Biochemist: Our target is a beta-lactamase-inhibitor-like PepSY-like domain-containing protein from a Saprospiraceae bacterium: MINMNSFVKVLSITCFTFITFFSCSKDDGSLFKDCLLPWEDLETISQAEIPKEIVDFTYKTYPETDTLLAAVINFCNNEKRLYIQTEGTPNYDFLLYDSCGILIGKGKEESSSEIVSLLIKSIKEGIGNQAEVYDSFIINFENGTKQYVAEIYFLGDSNRYLFDKDGKIICKLF

The starting design is a 67-residue minibinder: MSAGQYLRMRRRLSKAKFAARELVKGMSLEERKEAIEEIKELVRDMFSPEMLEEFYEELEELLREAQ

The predicted pose of the binder on its target:
Amino acid sequence: MINMNSFVKVLSITCFTFITFFSCSKDDGSLFKDCLLPWEDLETISQAEIPKEIVDFTYKTYPETDTLLAAVINFCNNEKRLYIQTEGTPNYDFLLYDSCGILIGKGKEESSSEIVSLLIKSIKEGIGNQAEVYDSFIINFENGTKQYVAEIYFLGDSNRYLFDKDGKIICKLF
Amino acid sequence: MSAGQYLRMRRRLSKAKFAARELVKGMSLEERKEAIEEIKELVRDMFSPEMLEEFYEELEELLREAQ
Repeated sequence: MINMNSFVKVLSITCFTFITFFSCSKDDGSLFKDCLLPWEDLETISQAEIPKEIVDFTYKTYPETDTLLAAVINFCNNEKRLYIQTEGTPNYDFLLYDSCGILIGKGKEESSSEIVSLLIKSIKEGIGNQAEVYDSFIINFENGTKQYVAEIYFLGDSNRYLFDKDGKIICKLF
Repeated sequence: MSAGQYLRMRRRLSKAKFAARELVKGMSLEERKEAIEEIKELVRDMFSPEMLEEFYEELEELLREAQ
């Protein structure tokens, strides 16, 4: 008869050792102390303030970029992200980093009628029938998932909203 | 202007700079001078004074490139 306390202890030790082994590498790639972004929410961050590793990766990924602009954004549920906006390119791509400085996603401007059609029902129902879609983007996350961002004009204001893979509104971003 | 509005307007400024550059591509210096004056009139009310100054600096660069 297997002793449940012994089984649980063995399983816990095995899982802990395995997890610790995969996590034993130093996180020398953390670009921000204690995984905290050092800027205020929606504060504009100049290129000179962005870690060199992020600047270099952005120019490598988008070599036609003239300059960079950044900000800390709340990515729904108070998840803070470092948003990197490329400047001076026709494609207006962006990068998203977590609070440890790890790339989590890439945004690409995409104005196809298929994407607008995917989002428009949720926009009309959740925002208003007179809402207009200006710019739209696909975010491809590093974990393989996909979301959308659209700039929505409604009643004299423009705001960006996040949508899930099925085109449902998740939250207002900025 | 909120920070979110600022980021969106920066993108619109970048699009305007790119559009101006594409419009004058292949034009002679004299043709660029005429086109740029028309562009200045069209965009006068579209940007903040600071962003408008930045846009005008891009237009001057386009003139310098035509030699």

How does it sit on the target?

Structural biologist: It has no reliable placement. Nothing here is measured in a lab; structures and outcomes alike are computed. Each candidate is built on and compared with the best design so far, the template.

Biochemist: By your best estimate, does Leu7→Tyr strengthen, weaken or preserve binding?

Structural biologist: It weakens predicted binding, so Leu7 stays in the binder's first helix. Neither version docks convincingly, leaving no contacts to explain why.

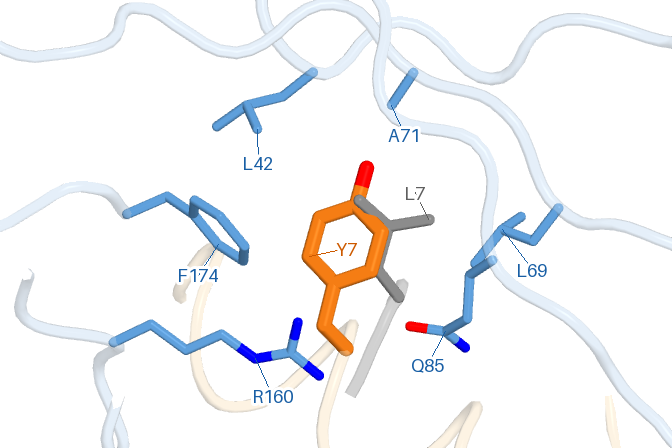
Leu7→Tyr, with the old side chain gray, the new one orange, and target residues including Leu69, Gln85 and Phe174 blue. These views use one predicted model apiece and draw its polar contacts as dashes; the text goes by what most predictions agree on, which may be fewer bonds.

Biochemist: Frankly, is Arg11→Tyr bad news for binding?

Structural biologist: No, good news: predicted binding rises, and this becomes the template. The binder now has a defined position, with Tyr11 on its first helix lying against target Tyr92, Asp135 and Phe137 and hydrogen-bonding to Glu109. A ring tipped with a hydroxyl plausibly suits that mixed aromatic and acidic patch.

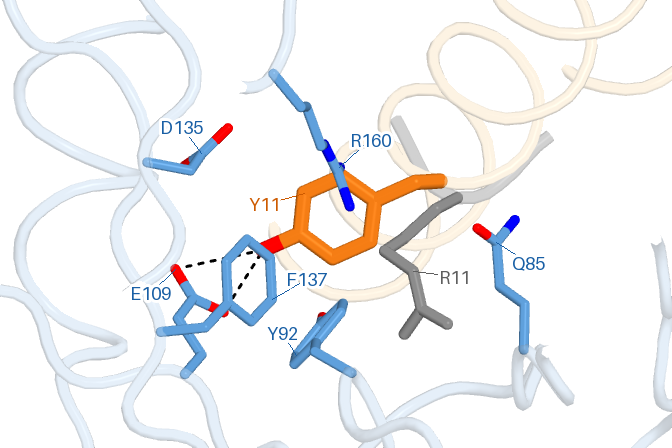
Arg11→Tyr near target Tyr92, Glu109, Asp135 and Phe137, with the old binder laid onto the new pose.

Biochemist: Following Ala19→Gly, how does the candidate compare with the template?

Structural biologist: It is predicted to bind comparably. Neither residue at this first-helix position keeps hold of the target, and Ala19 stays.

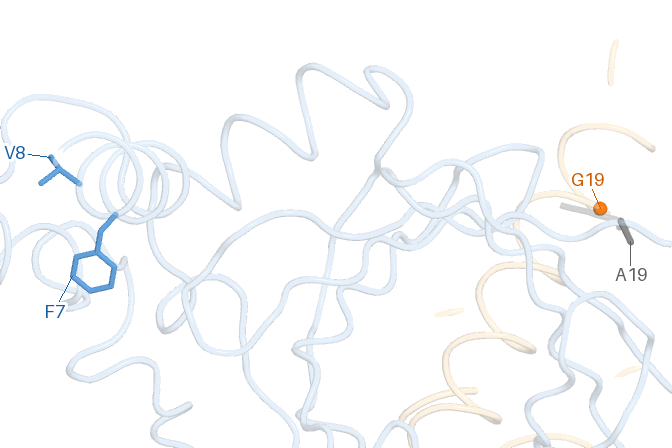
Ala19→Gly, with target Phe7 and Val8.

Biochemist: What is your estimate for Val43→Ile?

Structural biologist: Modelled binding is preserved. This second-helix position makes no lasting target contact, even with the extra carbon. The template keeps valine.

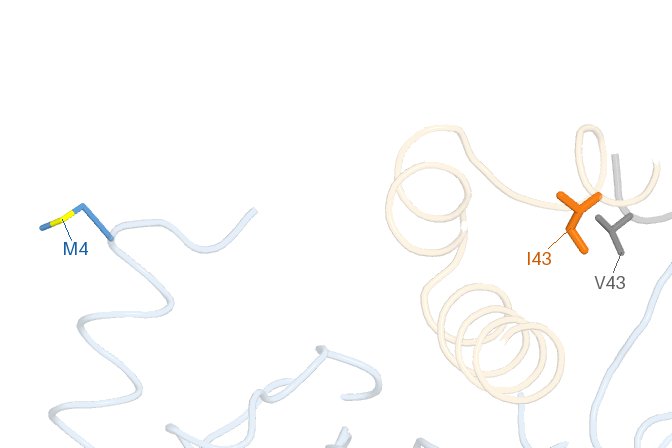
Val43→Ile, with target Met4.

Biochemist: Is Arg10→Tyr bad news?

Structural biologist: Yes, predicted binding suffers badly. Arg10, on the first helix, rests against target Leu69 and forms a salt bridge with Glu87. Tyrosine cannot supply that charge pairing, which may be why the candidate has no dependable placement.

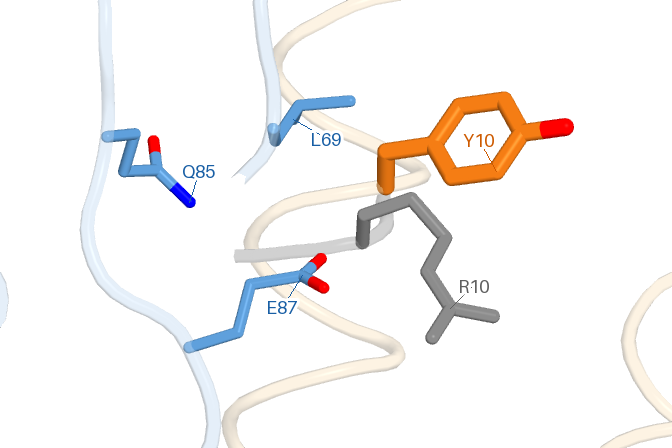
Arg10→Tyr beside target Leu69, Gln85 and Glu87.

Biochemist: After Leu42→Val in the binder, how does binding compare?

Structural biologist: It is computed to be about the same, so leucine stays. Neither side chain engages the target steadily from this spot on the second helix.

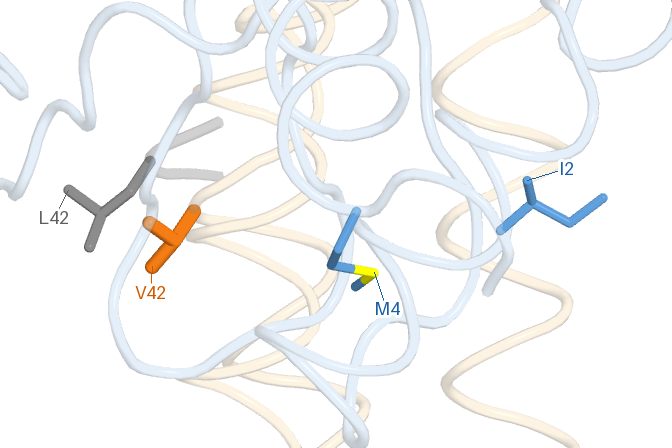
Binder Leu42→Val, with target Ile2 and Met4.

Biochemist: Would Arg10→Lys strengthen, weaken or preserve binding?

Structural biologist: Weaken it, by this prediction, and the docking becomes uncertain. Lysine keeps the positive charge, so charge alone seems insufficient. Arginine's longer reach and flat guanidinium group may better combine pairing with target Glu87 and packing against Leu69. Arg10 stays.

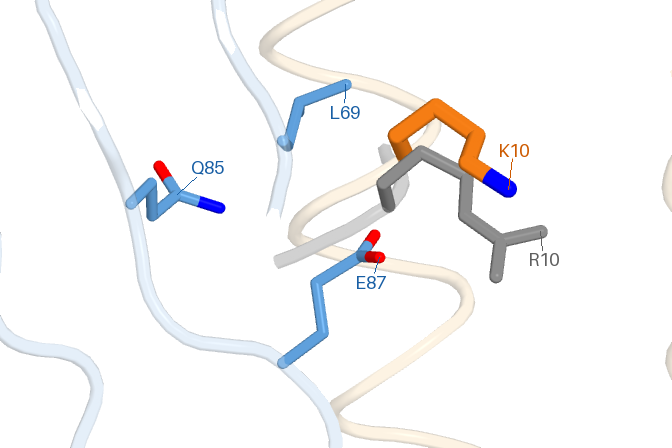
Arg10→Lys beside target Leu69, Gln85 and Glu87.

Biochemist: Are Ala3→Asp, Tyr11→Arg, Ser14→Asp and Phe18→Trp together bad news?

Structural biologist: Yes, predicted binding falls sharply, and no clear pose remains. All four lie on the first helix. In the template, Ala3 touches target Leu42, Tyr11 occupies its aromatic patch, Ser14 hydrogen-bonds to the backbone of target Gly88, and Phe18 leans on target Thr89, Pro90 and Tyr92. Undoing the helpful Tyr11 probably contributes, but the effects cannot be separated. None is kept.

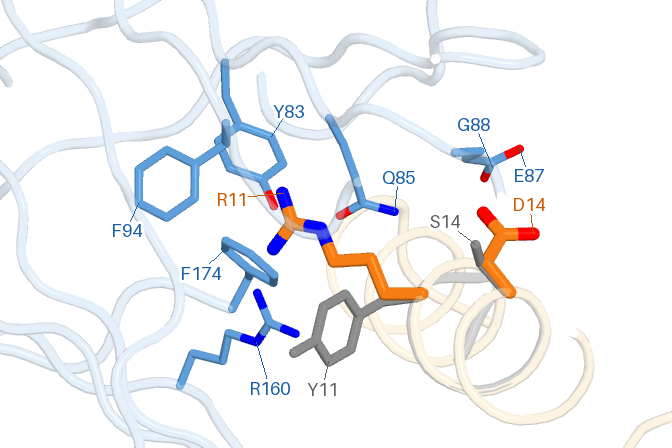
Tyr11→Arg and Ser14→Asp near target Gln85, Glu87 and Gly88, with the candidate laid onto the template's pose.

Biochemist: Following Ala3→Tyr, how does the binder compare?

Structural biologist: It is predicted to bind better and becomes the template. Alanine reaches only target Leu42. Tyrosine also covers Glu43, Thr44 and Ala71 and hydrogen-bonds to the backbone of Ala70. The larger side chain appears to anchor the start of the helix across a target loop and strand.

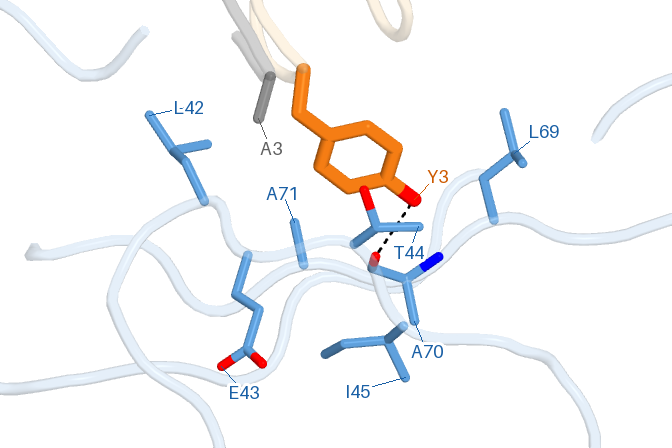
Ala3→Tyr among target Leu42, Glu43, Thr44, Ala70 and Ala71.

Biochemist: What is your estimate for Ser2→Asp with Arg8→Lys?

Structural biologist: They strengthen modelled binding, and both carry forward. Binder position 2, in a loop, has no persistent contact either way. On the first helix, Lys8 retains arginine's packing against target Glu151, Arg160 and Phe174 and its hydrogen bonds to the Ser158 and Phe174 backbones, but gives up packing against Ser158 and Asn159.

Meanwhile, binder Leu7 gains contact with target Tyr83, and binder Arg12 a hydrogen bond to target Ser158. The helix may settle more favorably, though neither substitution can take sole credit.

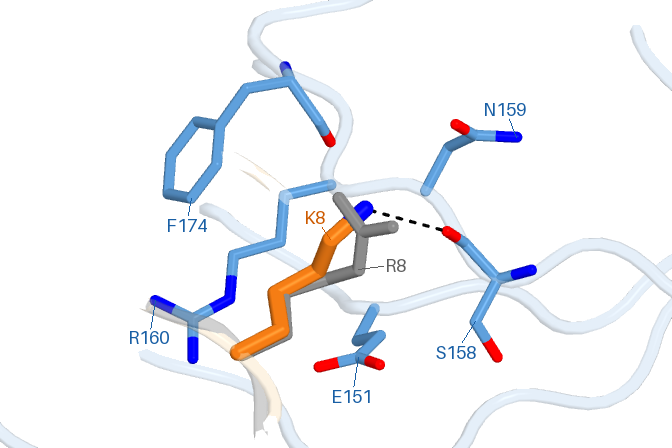
Arg8→Lys among target Glu151, Ser158, Asn159, Arg160 and Phe174.

Biochemist: Is Leu7→Phe bad news?

Structural biologist: Yes, computed binding drops steeply, so leucine stays. Leu7 nestles against target Leu69, Tyr83 and Phe174, while its backbone hydrogen-bonds to target Gln85. With phenylalanine, the binder cannot be placed reliably. Since tyrosine also fares worse here, I infer that a rigid ring fits less well than a smaller, branched side chain.

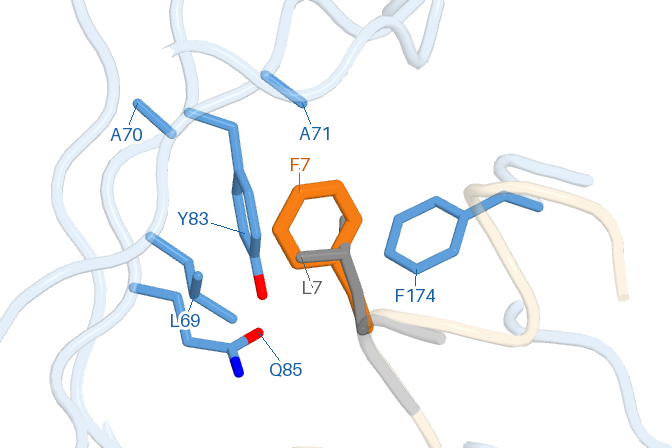
Leu7→Phe among target Leu69, Tyr83, Gln85 and Phe174.

Biochemist: With Arg10→Ala, how does the candidate compare?

Structural biologist: It is predicted to bind worse, and the template stands. Alanine only grazes target Leu69, Gln85 and Glu87, and the salt bridge disappears. Binder Ser14 picks up contact with target Glu87, but binder Leu7 loses target Tyr83. Again, arginine's reach and charge together seem to matter.

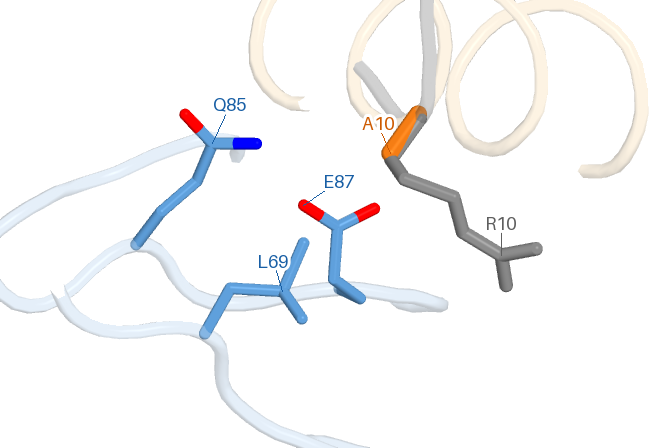
Arg10→Ala beside target Leu69, Gln85 and Glu87.

Biochemist: Does Glu34→Lys strengthen, weaken or preserve binding?

Structural biologist: It preserves predicted binding. The charge reverses at a second-helix position where neither residue has a steady partner on the target. Glu34 stays.

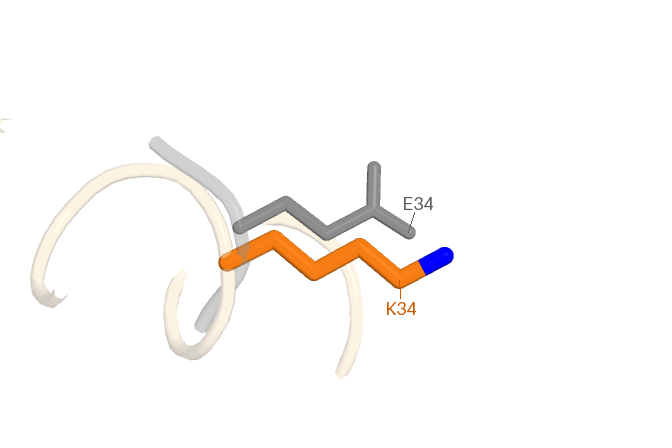
Glu34→Lys, with no target residue close enough to be drawn.

Biochemist: Is combining Phe18→Lys, Lys25→Glu, Arg44→Lys and Ser48→Pro bad news?

Structural biologist: No, predicted binding rises, and all four enter the template. Phe18's packing against target Pro90 and Tyr92 gives way to a hydrogen bond from Lys18 to the Pro90 backbone, while binder Ser14 loses its bond to target Gly88. Binder positions 25 and 48, in loops, and 44, on the second helix, make no sustained target contact before or after. Lysine's amino group may suit an exposed backbone carbonyl, but its contribution is not isolated.

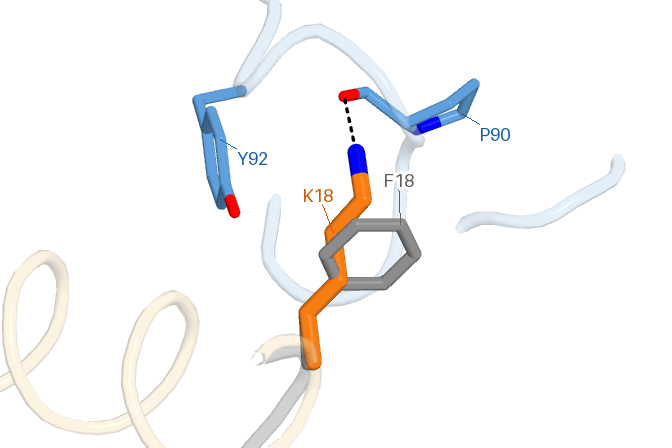
Phe18→Lys beside target Pro90 and Tyr92.

Biochemist: Following Tyr3→Ala, Arg10→Glu, Tyr11→Arg and Lys18→Glu, how does binding compare?

Structural biologist: It is predicted to be far worse, so none is kept. Ala3 holds only target Leu42, through packing and a backbone hydrogen bond. Glu10 still packs on the target but puts negative charge beside its Glu87. Arg11 forms salt bridges with target Glu109 and Asp135, touches Tyr92 and bonds to the Pro90 backbone, yet loses Phe137.

Glu18 makes no lasting contact. Binder Asp2 gains target Leu42, while binder Lys15 loses target Tyr92 and its salt bridge to Glu109. Repulsion and lost packing probably outweigh the gains, though no single substitution can be blamed.

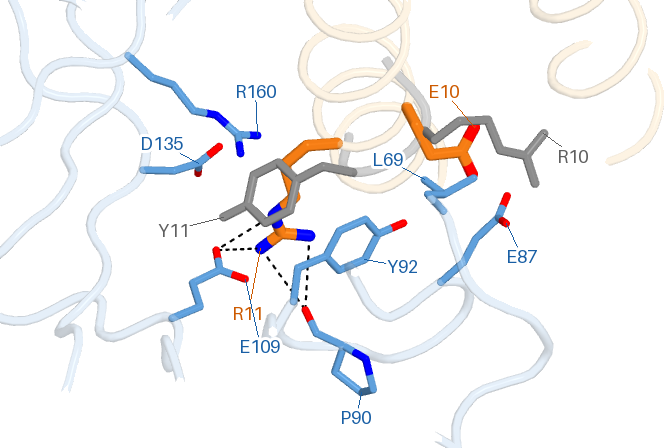
Tyr11→Arg and Arg10→Glu near target Leu69, Glu87, Tyr92, Glu109 and Asp135.

Biochemist: Which design comes out best overall?

Structural biologist: The one carrying Ser2→Asp, Ala3→Tyr, Arg8→Lys, Arg11→Tyr, Phe18→Lys, Lys25→Glu, Arg44→Lys and Ser48→Pro. It has a confidently modelled interface and is predicted to bind far better than the start: MDYGQYLKMRYRLSKAKKAARELVEGMSLEERKEAIEEIKELVKDMFPPEMLEEFYEELEELLREAQ

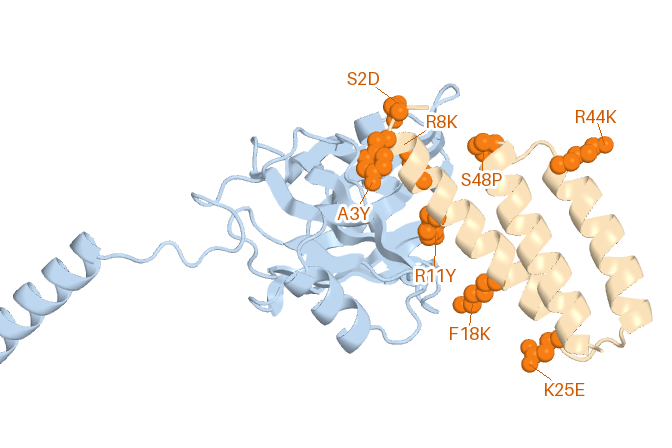
The whole final complex, with the target pale blue, the binder pale orange, and side chains that differ from the start as orange spheres.

Biochemist: So what does this target want from a binder?

Structural biologist: The predictions favor one helix carrying the interface. They favor tyrosine at binder position 3, spanning target Leu42 and Ala71, and at 11, combining packing on target Tyr92 and Phe137 with hydrogen bonds to Glu109 and Asp135. Between these, leucine at 7 fits against target Leu69, Tyr83 and Phe174, and arginine at 10 pairs with target Glu87.

Positive side chains line the rest, although their individual value is untested: Lys8 and Arg12 meet target Glu151, Lys15 pairs with target Glu109 and Asp135, and Lys18 reaches the backbone of target Pro90.

The predictions argue against aromatic rings at 7, replacing Arg10 even with lysine, and giving up either tyrosine. Single substitutions away from the interface make little computed difference.